Designing a nanobody against D,D-heptose 1,7-bisphosphate phosphatase

The target is D,D-heptose 1,7-bisphosphate phosphatase from Hyphomicrobiales.

Target sequence: MSATDYAGGPALFLDRDGVVVEESHYLGRAEDVVMIPGVAEAIAEVNRLHIAVVLVTNQAGIARGYYDWSGFAAVQTEISRHLAASGARLDAVFACAYHGEGHEPYRISGHAWRKPGAGMLVAAADMLGIDLRASCLIGDTVTDLQAGRRAGLGRVTLVTTGHGALHLKEHGAALATWPEATVRADAAVAIGEWLAGR

Starting nanobody, numbered sequentially along the chain: QVQLQESGGGLVQAGGSLRLSCKASGITFSELFMTWYRQAPGKERELVALISDPGDTLTVDSVKGRFTISRDNVQNTVYLEMNNLKPEDTAVYYCNADREGELRDYWGQGTQVTVSS

Here is the predicted structure of the unmutated complex.
Amino acid sequence: MSATDYAGGPALFLDRDGVVVEESHYLGRAEDVVMIPGVAEAIAEVNRLHIAVVLVTNQAGIARGYYDWSGFAAVQTEISRHLAASGARLDAVFACAYHGEGHEPYRISGHAWRKPGAGMLVAAADMLGIDLRASCLIGDTVTDLQAGRRAGLGRVTLVTTGHGALHLKEHGAALATWPEATVRADAAVAIGEWLAGR
Amino acid sequence: QVQLQESGGGLVQAGGSLRLSCKASGITFSELFMTWYRQAPGKERELVALISDPGDTLTVDSVKGRFTISRDNVQNTVYLEMNNLKPEDTAVYYCNADREGELRDYWGQGTQVTVSS
């Protein structure tokens, strides 16, 4: 996909684990991929509306040595195969392997790309010409939502799949003070609601 | 009580330089994410730059190469060095502080930067 295809328009930013695929704790093998029901069809609808779909994922498992970039690529290929079966695609994938408790060369604390840092969102906007203020992020942790807020996204949504139910329990009152924040059952519901409110 | 105090704004000719400061008090400064935003008249607030502790930085493309964010953990202060200023940089600049995983954040009152053509 060319950067000029999306220039000036919104993007949908998605966390991977607990949002697109079920959380499986350091997912590093294609055979362990389990798609969250309904998400592929929702992504296909976003694709038909010519809205960029961008995956933004912290991959601390690489930093910790639990899998490498080839394992990550195998997982991403399997996800793309499932998405394609529903006519869906990801327009870009951003991953951060850095973590302060990792191994060299990935031992970096506070790396700008690692969520809640905004670096992957800003990089996607620079690459694709995205209007971040018109864009939405869907995540299953408050650190996902913090990345979106720091980047100035118009909507950040916590889903209760993956880690989200626990994060809602622990942080829901504080999250309710964010005018751009919403809570939804899963990414398919969250996508449908965002598209309807456009 | 937590306070963020911006300073260093003012009027400058295009091509000029300014250094903004934001001093934090009433909060432990270590491990804070410090962020500069700006808001031009009639526009929405936008991200300019952020810095983590120990000091990795992010600057947005529109100011990359011209603005530099830095921090002084002894003085509990974050800086924005602004060079080669343009009229489109005219805005109120706001300092923000938060921590990873904590949704409460803190804002300064803002400092005006005006760049004349």
């Amino acid at each position: 996909m060319s950067a000029t295809d999306y220039a000036g328009g919104p993007a949908l930013f998605l966390d991977r684990d607990g949002v697109v695929v079920e959380e499986s704790h350091y997912l590093g093998r294609a055979e362990d991929v389990v798609m969250i029901p309904g998400v592929a069809e929702a992504i296909a609808e976003v694709n038909r509306l010519h809205i960029a779909v961008v995956l933004v994922t912290n991959q601390a498992g690489i930093a910790r040595g639990y899998y490498d970039w080839s394992g990550f690529a195998a997982v991403q290929t399997e996800i793309s195969r499932h998405l394609a079966a529903s006519g869906a695609r990801l327009d870009a994938v951003f991953a951060c392997a850095y973590h302060g408790e990792g191994h060299e060369p990935y031992r970096i604390s506070g790396h700008a790309w690692r969520k809640p840092g905004a670096g992957m969102l800003v990089a996607a906007a620079d690459m694709l010409g995205i209007d971040l203020r018109a864009s939405c992020l869907i995540g299953d942790t408050v650190t996902d939502l913090q990345a979106g807020r720091r980047a100035g996204l118009g909507r950040v949504t916590l889903v209760t799949t993956g880690h989200g139910a626990l994060h809602l329990k622990e942080h829901g009152a504080a999250l309710a003070t964010w005018p751009e924040a919403t809570v939804r059952a899963d990414a398919a519901v969250a996508i449908g609601e965002w598209l309807a409110g456009r | 009580q937590v306070q963020l105090q911006e300073s260093g704004g003012g009027l400058v000719q295009a091509g000029g330089s300014l250094r903004l400061s934001c001093k934090a008090s009433g909060i432990t400064f270590s491990e804070l994410f410090m962020t500069w935003y700006r808001q031009a008249p009639g526009k929405e607030r936008e991200l300019v730059a952020l810095i983590s502790d120990p000091g990795d930085t992010l600057t947005v493309d529109s100011v990359k190469g011209r603005f530099t964010i830095s921090r002084d953990n002894v003085q509990n202060t974050v800086y924005l060095e602004m060079n080669n200023l343009k009229p489109e940089d005219t805005a109120v600049y706001y300092c923000n502080a938060d921590r990873e995983g904590e949704l409460r954040d803190y804002w300064g009152q803002g400092t005006q930067v005006t760049v004349s053509s």

All structures and binding outcomes here are computed predictions, with no experiment behind them.

Round 1 makes the substitution F33Y in the binder's CDR1. The variant is predicted to enhance affinity and becomes the baseline. Both rings rest against the target's P116 and R150. The added hydroxyl finds no steady partner, and the binder's L103 loses a backbone hydrogen bond to the target's W178, so the contacts do not explain the gain.

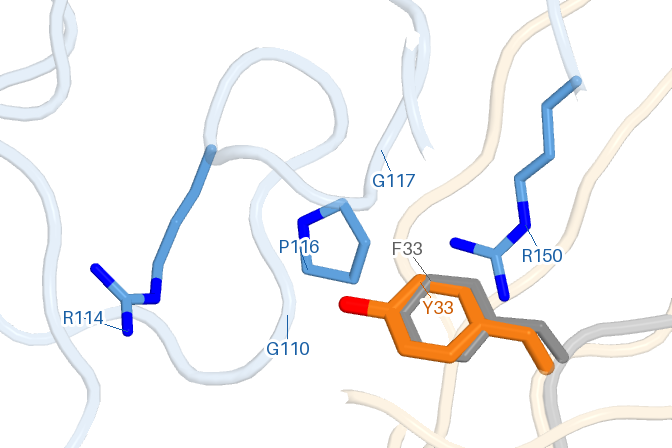
F33Y, with the old side chain in gray, the new one in orange, and target residues including P116 and R150 in blue. Here and below, any dashes link polar atoms that lie close in one sampled model; a bond that most other predictions lack is treated as absent in the text.

Round 2 combines E102V and D105E in CDR3. They leave the nanobody a stronger predicted binder, and both are kept. Position 102 bonds to the target's Q146 through its backbone, which valine does as well as glutamate. The binder's D105 only grazes the target's R149, whereas glutamate, one carbon longer, forms a salt bridge. That reach is a plausible source of the gain, though neither substitution is tested alone.

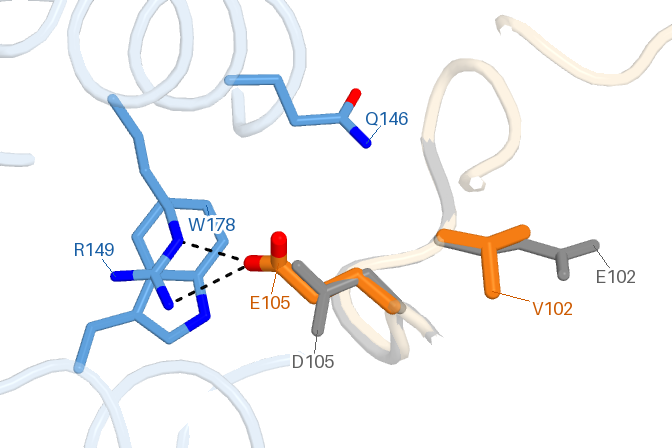
D105E and E102V with the target's Q146, R149 and W178.

Round 3 tries S52T in CDR2. The modelled interaction keeps about the same strength, and the baseline is unchanged. Serine and threonine both touch the target's G110 and hydrogen-bond to its backbone. The shared hydroxyl appears to do the work, with little added by the methyl group.

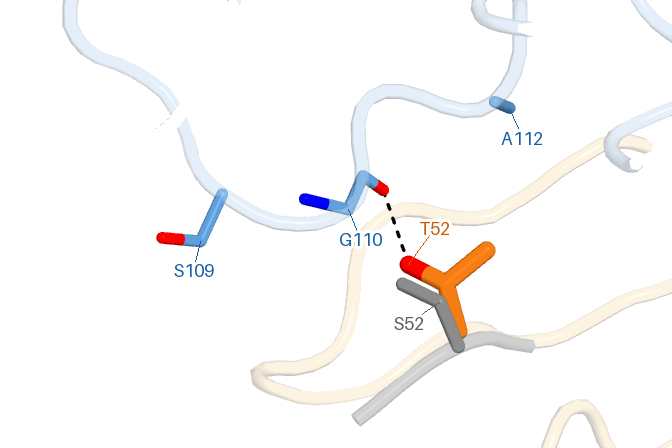
S52T with the target's S109, G110 and A112.

Round 4 brings F29S in CDR1 together with L50Y and P54G in CDR2. The variant is predicted to raise affinity, and all three enter the baseline. The binder's L50 touches only the target's R150. Tyrosine keeps that contact, extends to G117 and A118, and hydrogen-bonds to the target backbone at A112, A118 and G119, where a loop runs into a helix. Position 29 has no steady contact either way, and position 54 largely gives up its contact with the target's S109. Tyrosine is the likeliest contributor, although the round does not isolate it.

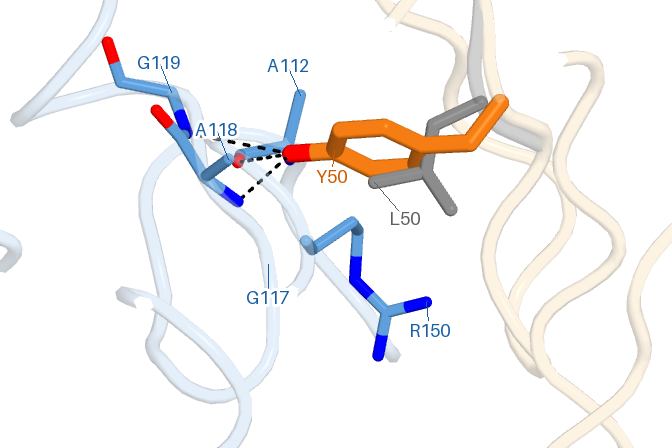
L50Y with the target's A112, G117, A118, G119 and R150.

Round 5 makes Y50S, D53L and L58I, all in CDR2. They leave a weaker predicted binder and are dropped. Serine has a hydroxyl but lacks tyrosine's reach, and it makes no steady contact. Position 53 loses a faint touch on the target's G110, and the binder's T35 loses its hydrogen bond to the target's R150. Isoleucine 58 adds the target's A112 and A118 to leucine's contacts with G119 and V122, apparently too little to compensate.

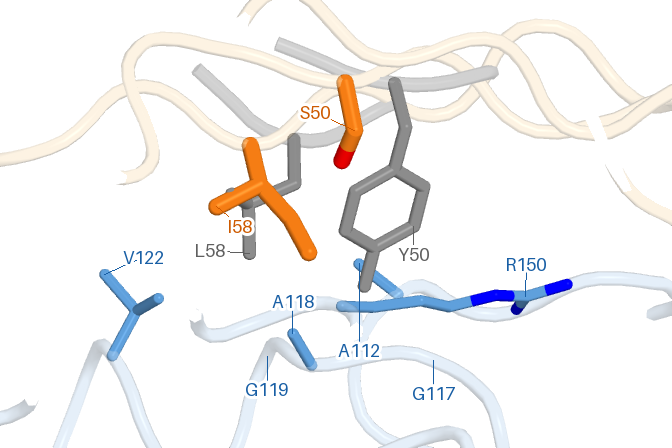
L58I and Y50S with target residues including A112, A118, G119, V122 and R150.

Round 6 pairs D98E with G101Y in CDR3. The predicted interaction is about as strong as the baseline's, and neither is kept. Glutamate 98 preserves the salt bridge to the target's R150 and adds a hydrogen bond to Q146. Tyrosine 101 retains glycine's backbone bond to Q146, lies against the target's V142, T143, H167 and H171, and hydrogen-bonds to E170. A larger interface need not be a better one, and the contacts do not show why these additions bring no gain.

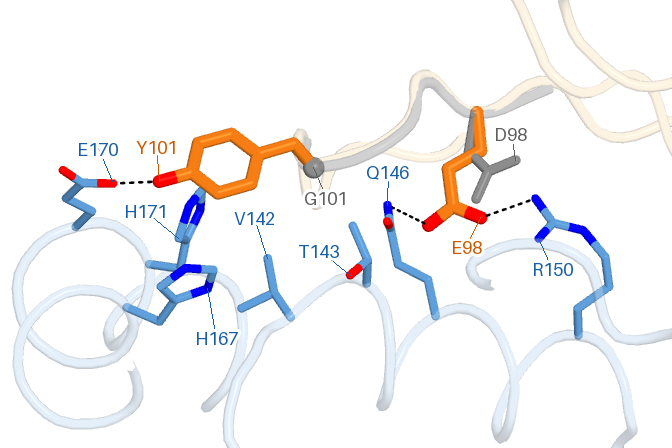
G101Y and D98E with target residues including V142, Q146, R150, E170 and H171.

Round 7 tests Y33R in CDR1 and Y50H in CDR2. The variant is predicted to reduce affinity and is set aside. Arginine 33 still touches the target's P116 but no longer R150, whose like charge may repel it. Histidine 50 contacts and hydrogen-bonds to R150, but loses tyrosine's bonds to the target backbone. Either loss could account for the result.

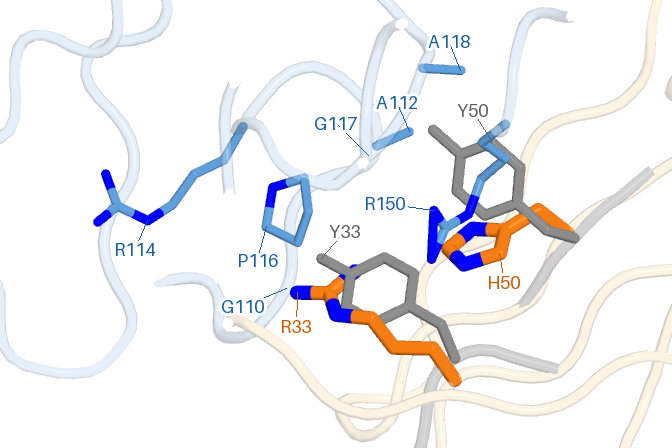
Y50H and Y33R with target residues including A112, P116, A118 and R150.

Round 8 introduces T35K in CDR1, D56E in CDR2 and D98N in CDR3. They leave a far weaker predicted binder and are discarded. The complex cannot be modelled with confidence, so only the old contacts can guide us. The binder's D56 bonds to the backbone of the target's A112, while its T35 and D98 both engage the target's R150. Adding a positive lysine and removing a negative charge beside that arginine could well be unfavorable.

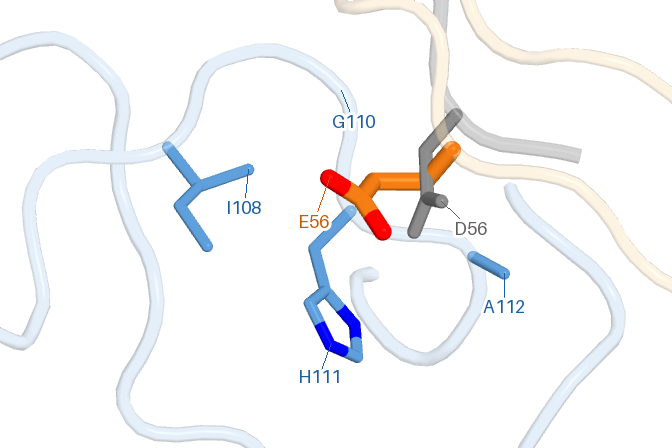
D56E with the target's I108, G110, H111 and A112.

Round 9 combines S52D and G54P in CDR2 with D98E in CDR3. The modelled interaction loses a great deal of strength, and the baseline stands. Aspartate 52 loses serine's bond to the target's G110 backbone, perhaps because a charged carboxylate cannot donate a hydrogen bond as a hydroxyl can. Proline 54 regains contact with the target's S109, but the binder's D56 shifts its bond from the target's A112 to H111, and its T35 and Y37 let go of R150. Glutamate 98 behaves as in round 6, and proline 54 was present in earlier baselines, so suspicion falls mainly on S52D.

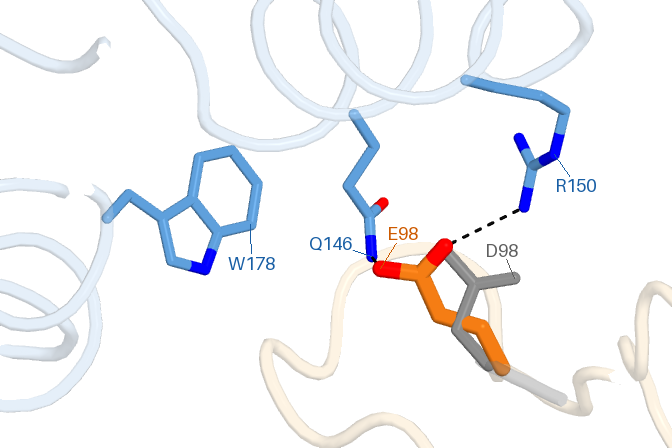
D98E with the target's Q146, R150 and W178.

Round 10 tries L58F in CDR2. It is predicted to be roughly neutral for affinity, so leucine stays. Phenylalanine covers the same G119 and V122 on the target helix and adds A112, while the binder's Y37 loses contact with the target's R150. This nonpolar patch seems to accept a larger side chain without rewarding it.

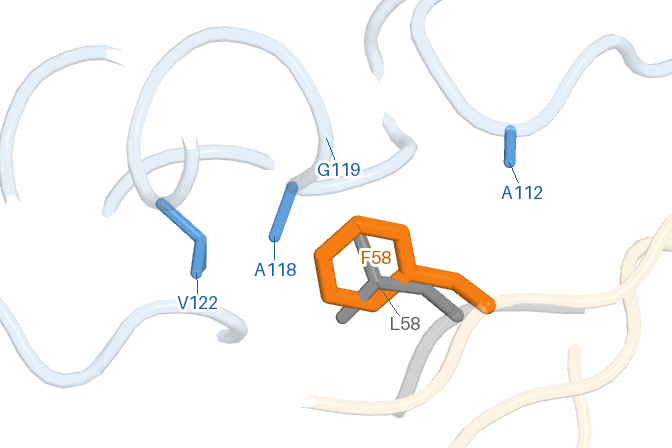
L58F with the target's A112, A118, G119 and V122.

Round 11 makes Y50I in CDR2 and L103F in CDR3. They leave a weaker predicted binder and are not carried forward. Isoleucine 50 touches the target's A118 and R150, but has no hydroxyl to bond to the target backbone. Phenylalanine 103 stays in the hydrophobic patch formed by the target's V142, A174, L175 and W178, exchanging Q146 for L145 and H171. The missing tyrosine is the more evident cost, though the new ring may also contribute.

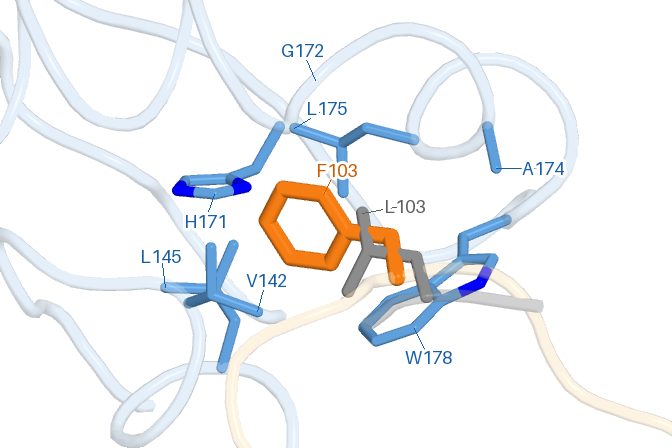
L103F with target residues including V142, L145, H171, L175 and W178.

Round 12 pairs D98T with E100D in CDR3. The predicted interaction holds roughly level, and the baseline is retained. Threonine 98 replaces the salt bridge to the target's R150 with a hydrogen bond. The shorter aspartate 100 stays against the target's P116, but trades the salt bridge to R114 for a hydrogen bond to T143. Neither salt bridge appears essential when another polar contact takes its place.

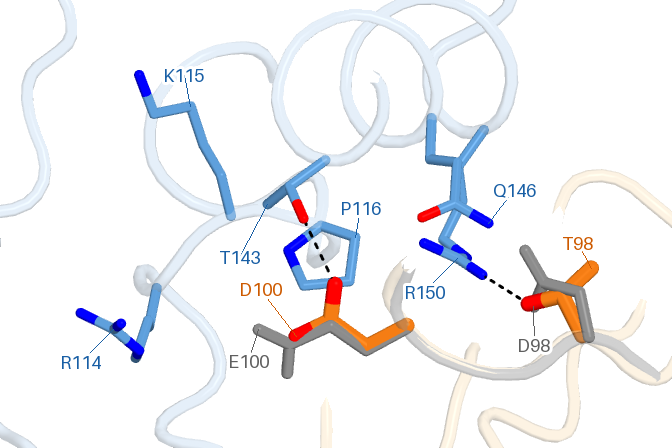
E100D and D98T with target residues including R114, P116, T143 and R150.

Round 13 tests D56F in CDR2 with V102I and L103R in CDR3. The variant is predicted to lower affinity and is dropped. Phenylalanine 56 spreads along the target loop from I108 to A112, but gives up aspartate's bond to the A112 backbone. Arginine 103 all but leaves the hydrophobic patch, a poor setting for a charge. Isoleucine 102 picks up the target's V142 and W178, and its backbone bond moves from Q146 to H171. This rearrangement apparently fails to replace what leucine and aspartate supply.

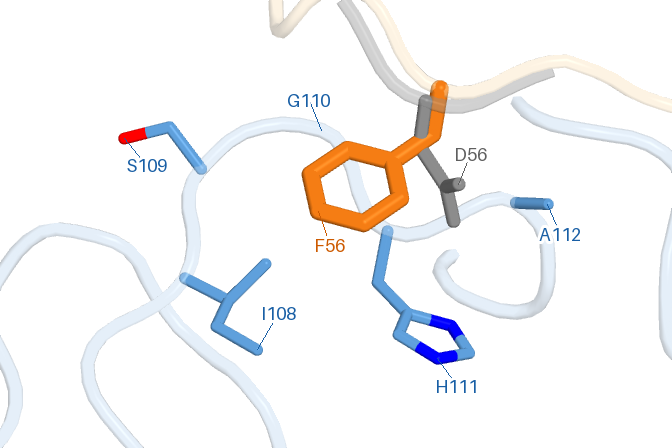
D56F with the target's I108, S109, G110, H111 and A112.

Round 14 brings T35W in CDR1 together with D56Y and T57V in CDR2. They leave a weaker predicted binder, and none is kept. Tryptophan 35 lies against the target's R150 without threonine's hydrogen bond. The binder's N96 gains a bond to that arginine, but its Y33 and Y50 lose contact with it, which suggests crowding. Tyrosine 56 touches the target's I108, G110 and H111 and loses the bond to A112. Position 57 only brushes the target's A112 in either form.

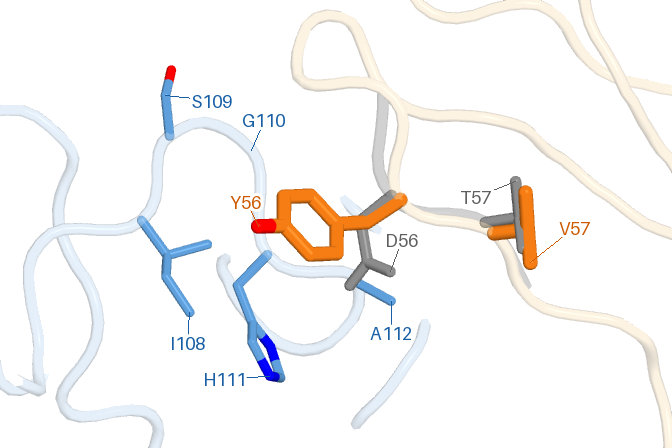
D56Y and T57V with the target loop from I108 to A112.

Round 15 combines Y33W in CDR1 with G54L and D56E in CDR2. The modelled interaction loses strength against the baseline, which stays in place. Tryptophan 33 keeps the target's P116 and R150 and adds G117, and leucine 54 meets S109. Glutamate 56 preserves the charge yet loses the bond to the target's A112, suggesting that aspartate's length matters. The binder's L58 also slips off the target's V122.

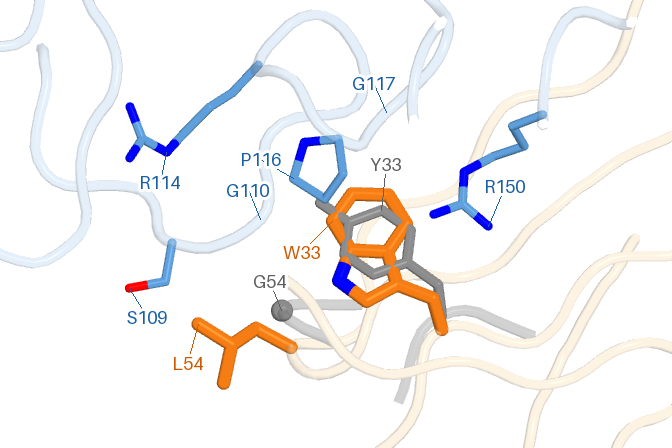
Y33W and G54L with target residues including S109, P116, G117 and R150.

Round 16 tries L58G in CDR2. It is predicted to reduce affinity, and leucine is retained. With no side chain, position 58 loses the target's G119 and V122. The effect spreads: the binder's Y33 leaves the target's P116, and its T35 and Y37 leave R150, despite new contacts elsewhere with the target's A118 and R133. Read alongside round 10, this single substitution suggests that nonpolar bulk here helps seat the whole binder.

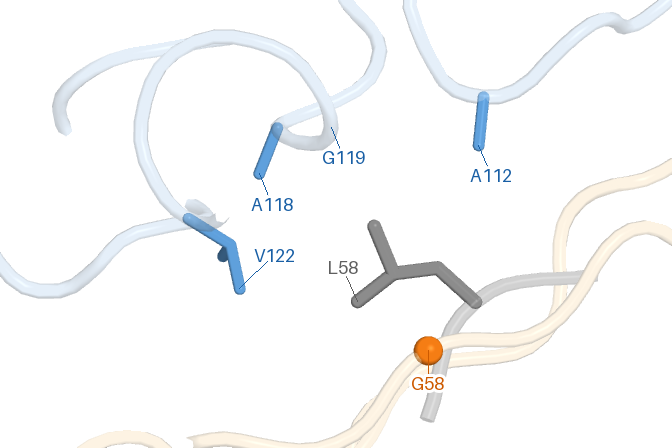
L58G with the target's A112, A118, G119 and V122.

Round 17 makes Y50L and L58V in CDR2. They leave a weaker predicted binder and are dropped. Valine 58 still covers the target's G119 and V122 and adds A112, but leucine 50 keeps only A118 and bonds to none of the target backbone. The binder's T35 loses its bond to the target's R150, while its K64 gains a salt bridge to D126. With the patch at V122 still covered, removing tyrosine is the likelier cause.

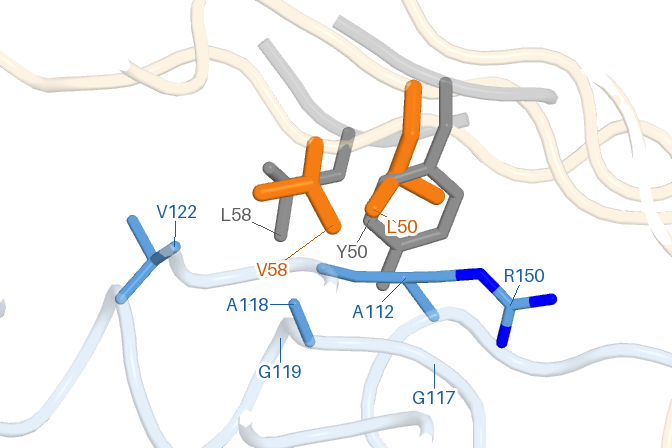
Y50L and L58V with target residues including A112, A118, G119, V122 and R150.

The best design is the baseline from round 4, carrying F29S, F33Y, L50Y, P54G, E102V and D105E. Its interface is modelled with confidence, and its predicted binding is far better than that of the starting nanobody.

Its sequence is: QVQLQESGGGLVQAGGSLRLSCKASGITSSELYMTWYRQAPGKERELVAYISDGGDTLTVDSVKGRFTISRDNVQNTVYLEMNNLKPEDTAVYYCNADREGVLREYWGQGTQVTVSS

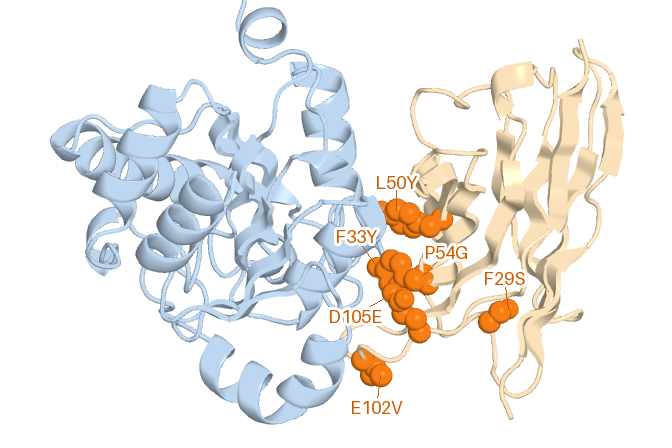
The whole final complex, with the target in pale blue, the binder in pale orange, and side chains that differ from the start as orange spheres.

For this target, the predictions favor a binder that surrounds R150 and hydrogen-bonds to the backbone of the nearby loop and helix. Tyrosine at binder position 50 does both, and every variant replacing it fares worse, though always alongside other substitutions. Around the target's R150, the preferred binder residues are tyrosine at 33, threonine at 35, and an acid or small polar side chain at 98. Along the target loop, they are serine or threonine at 52 and aspartate at 56.

The predictions also favor leucine or phenylalanine at binder position 58 against the target's V122, leucine at 103 in the patch around the target's W178, and glutamate at 105 to reach the target's R149. The CDR3 backbone from 99 to 102 holds the target's Q146 and tolerates several side chains.

The clearest thing to avoid is stripping the side chain from binder position 58. Combined substitutions also argue against positive charge near the target's R150 or at binder position 103, aspartate at 52, and larger side chains at 35 or 56. Extra surface contact is not predicted to pay when it costs these well-placed hydrogen bonds.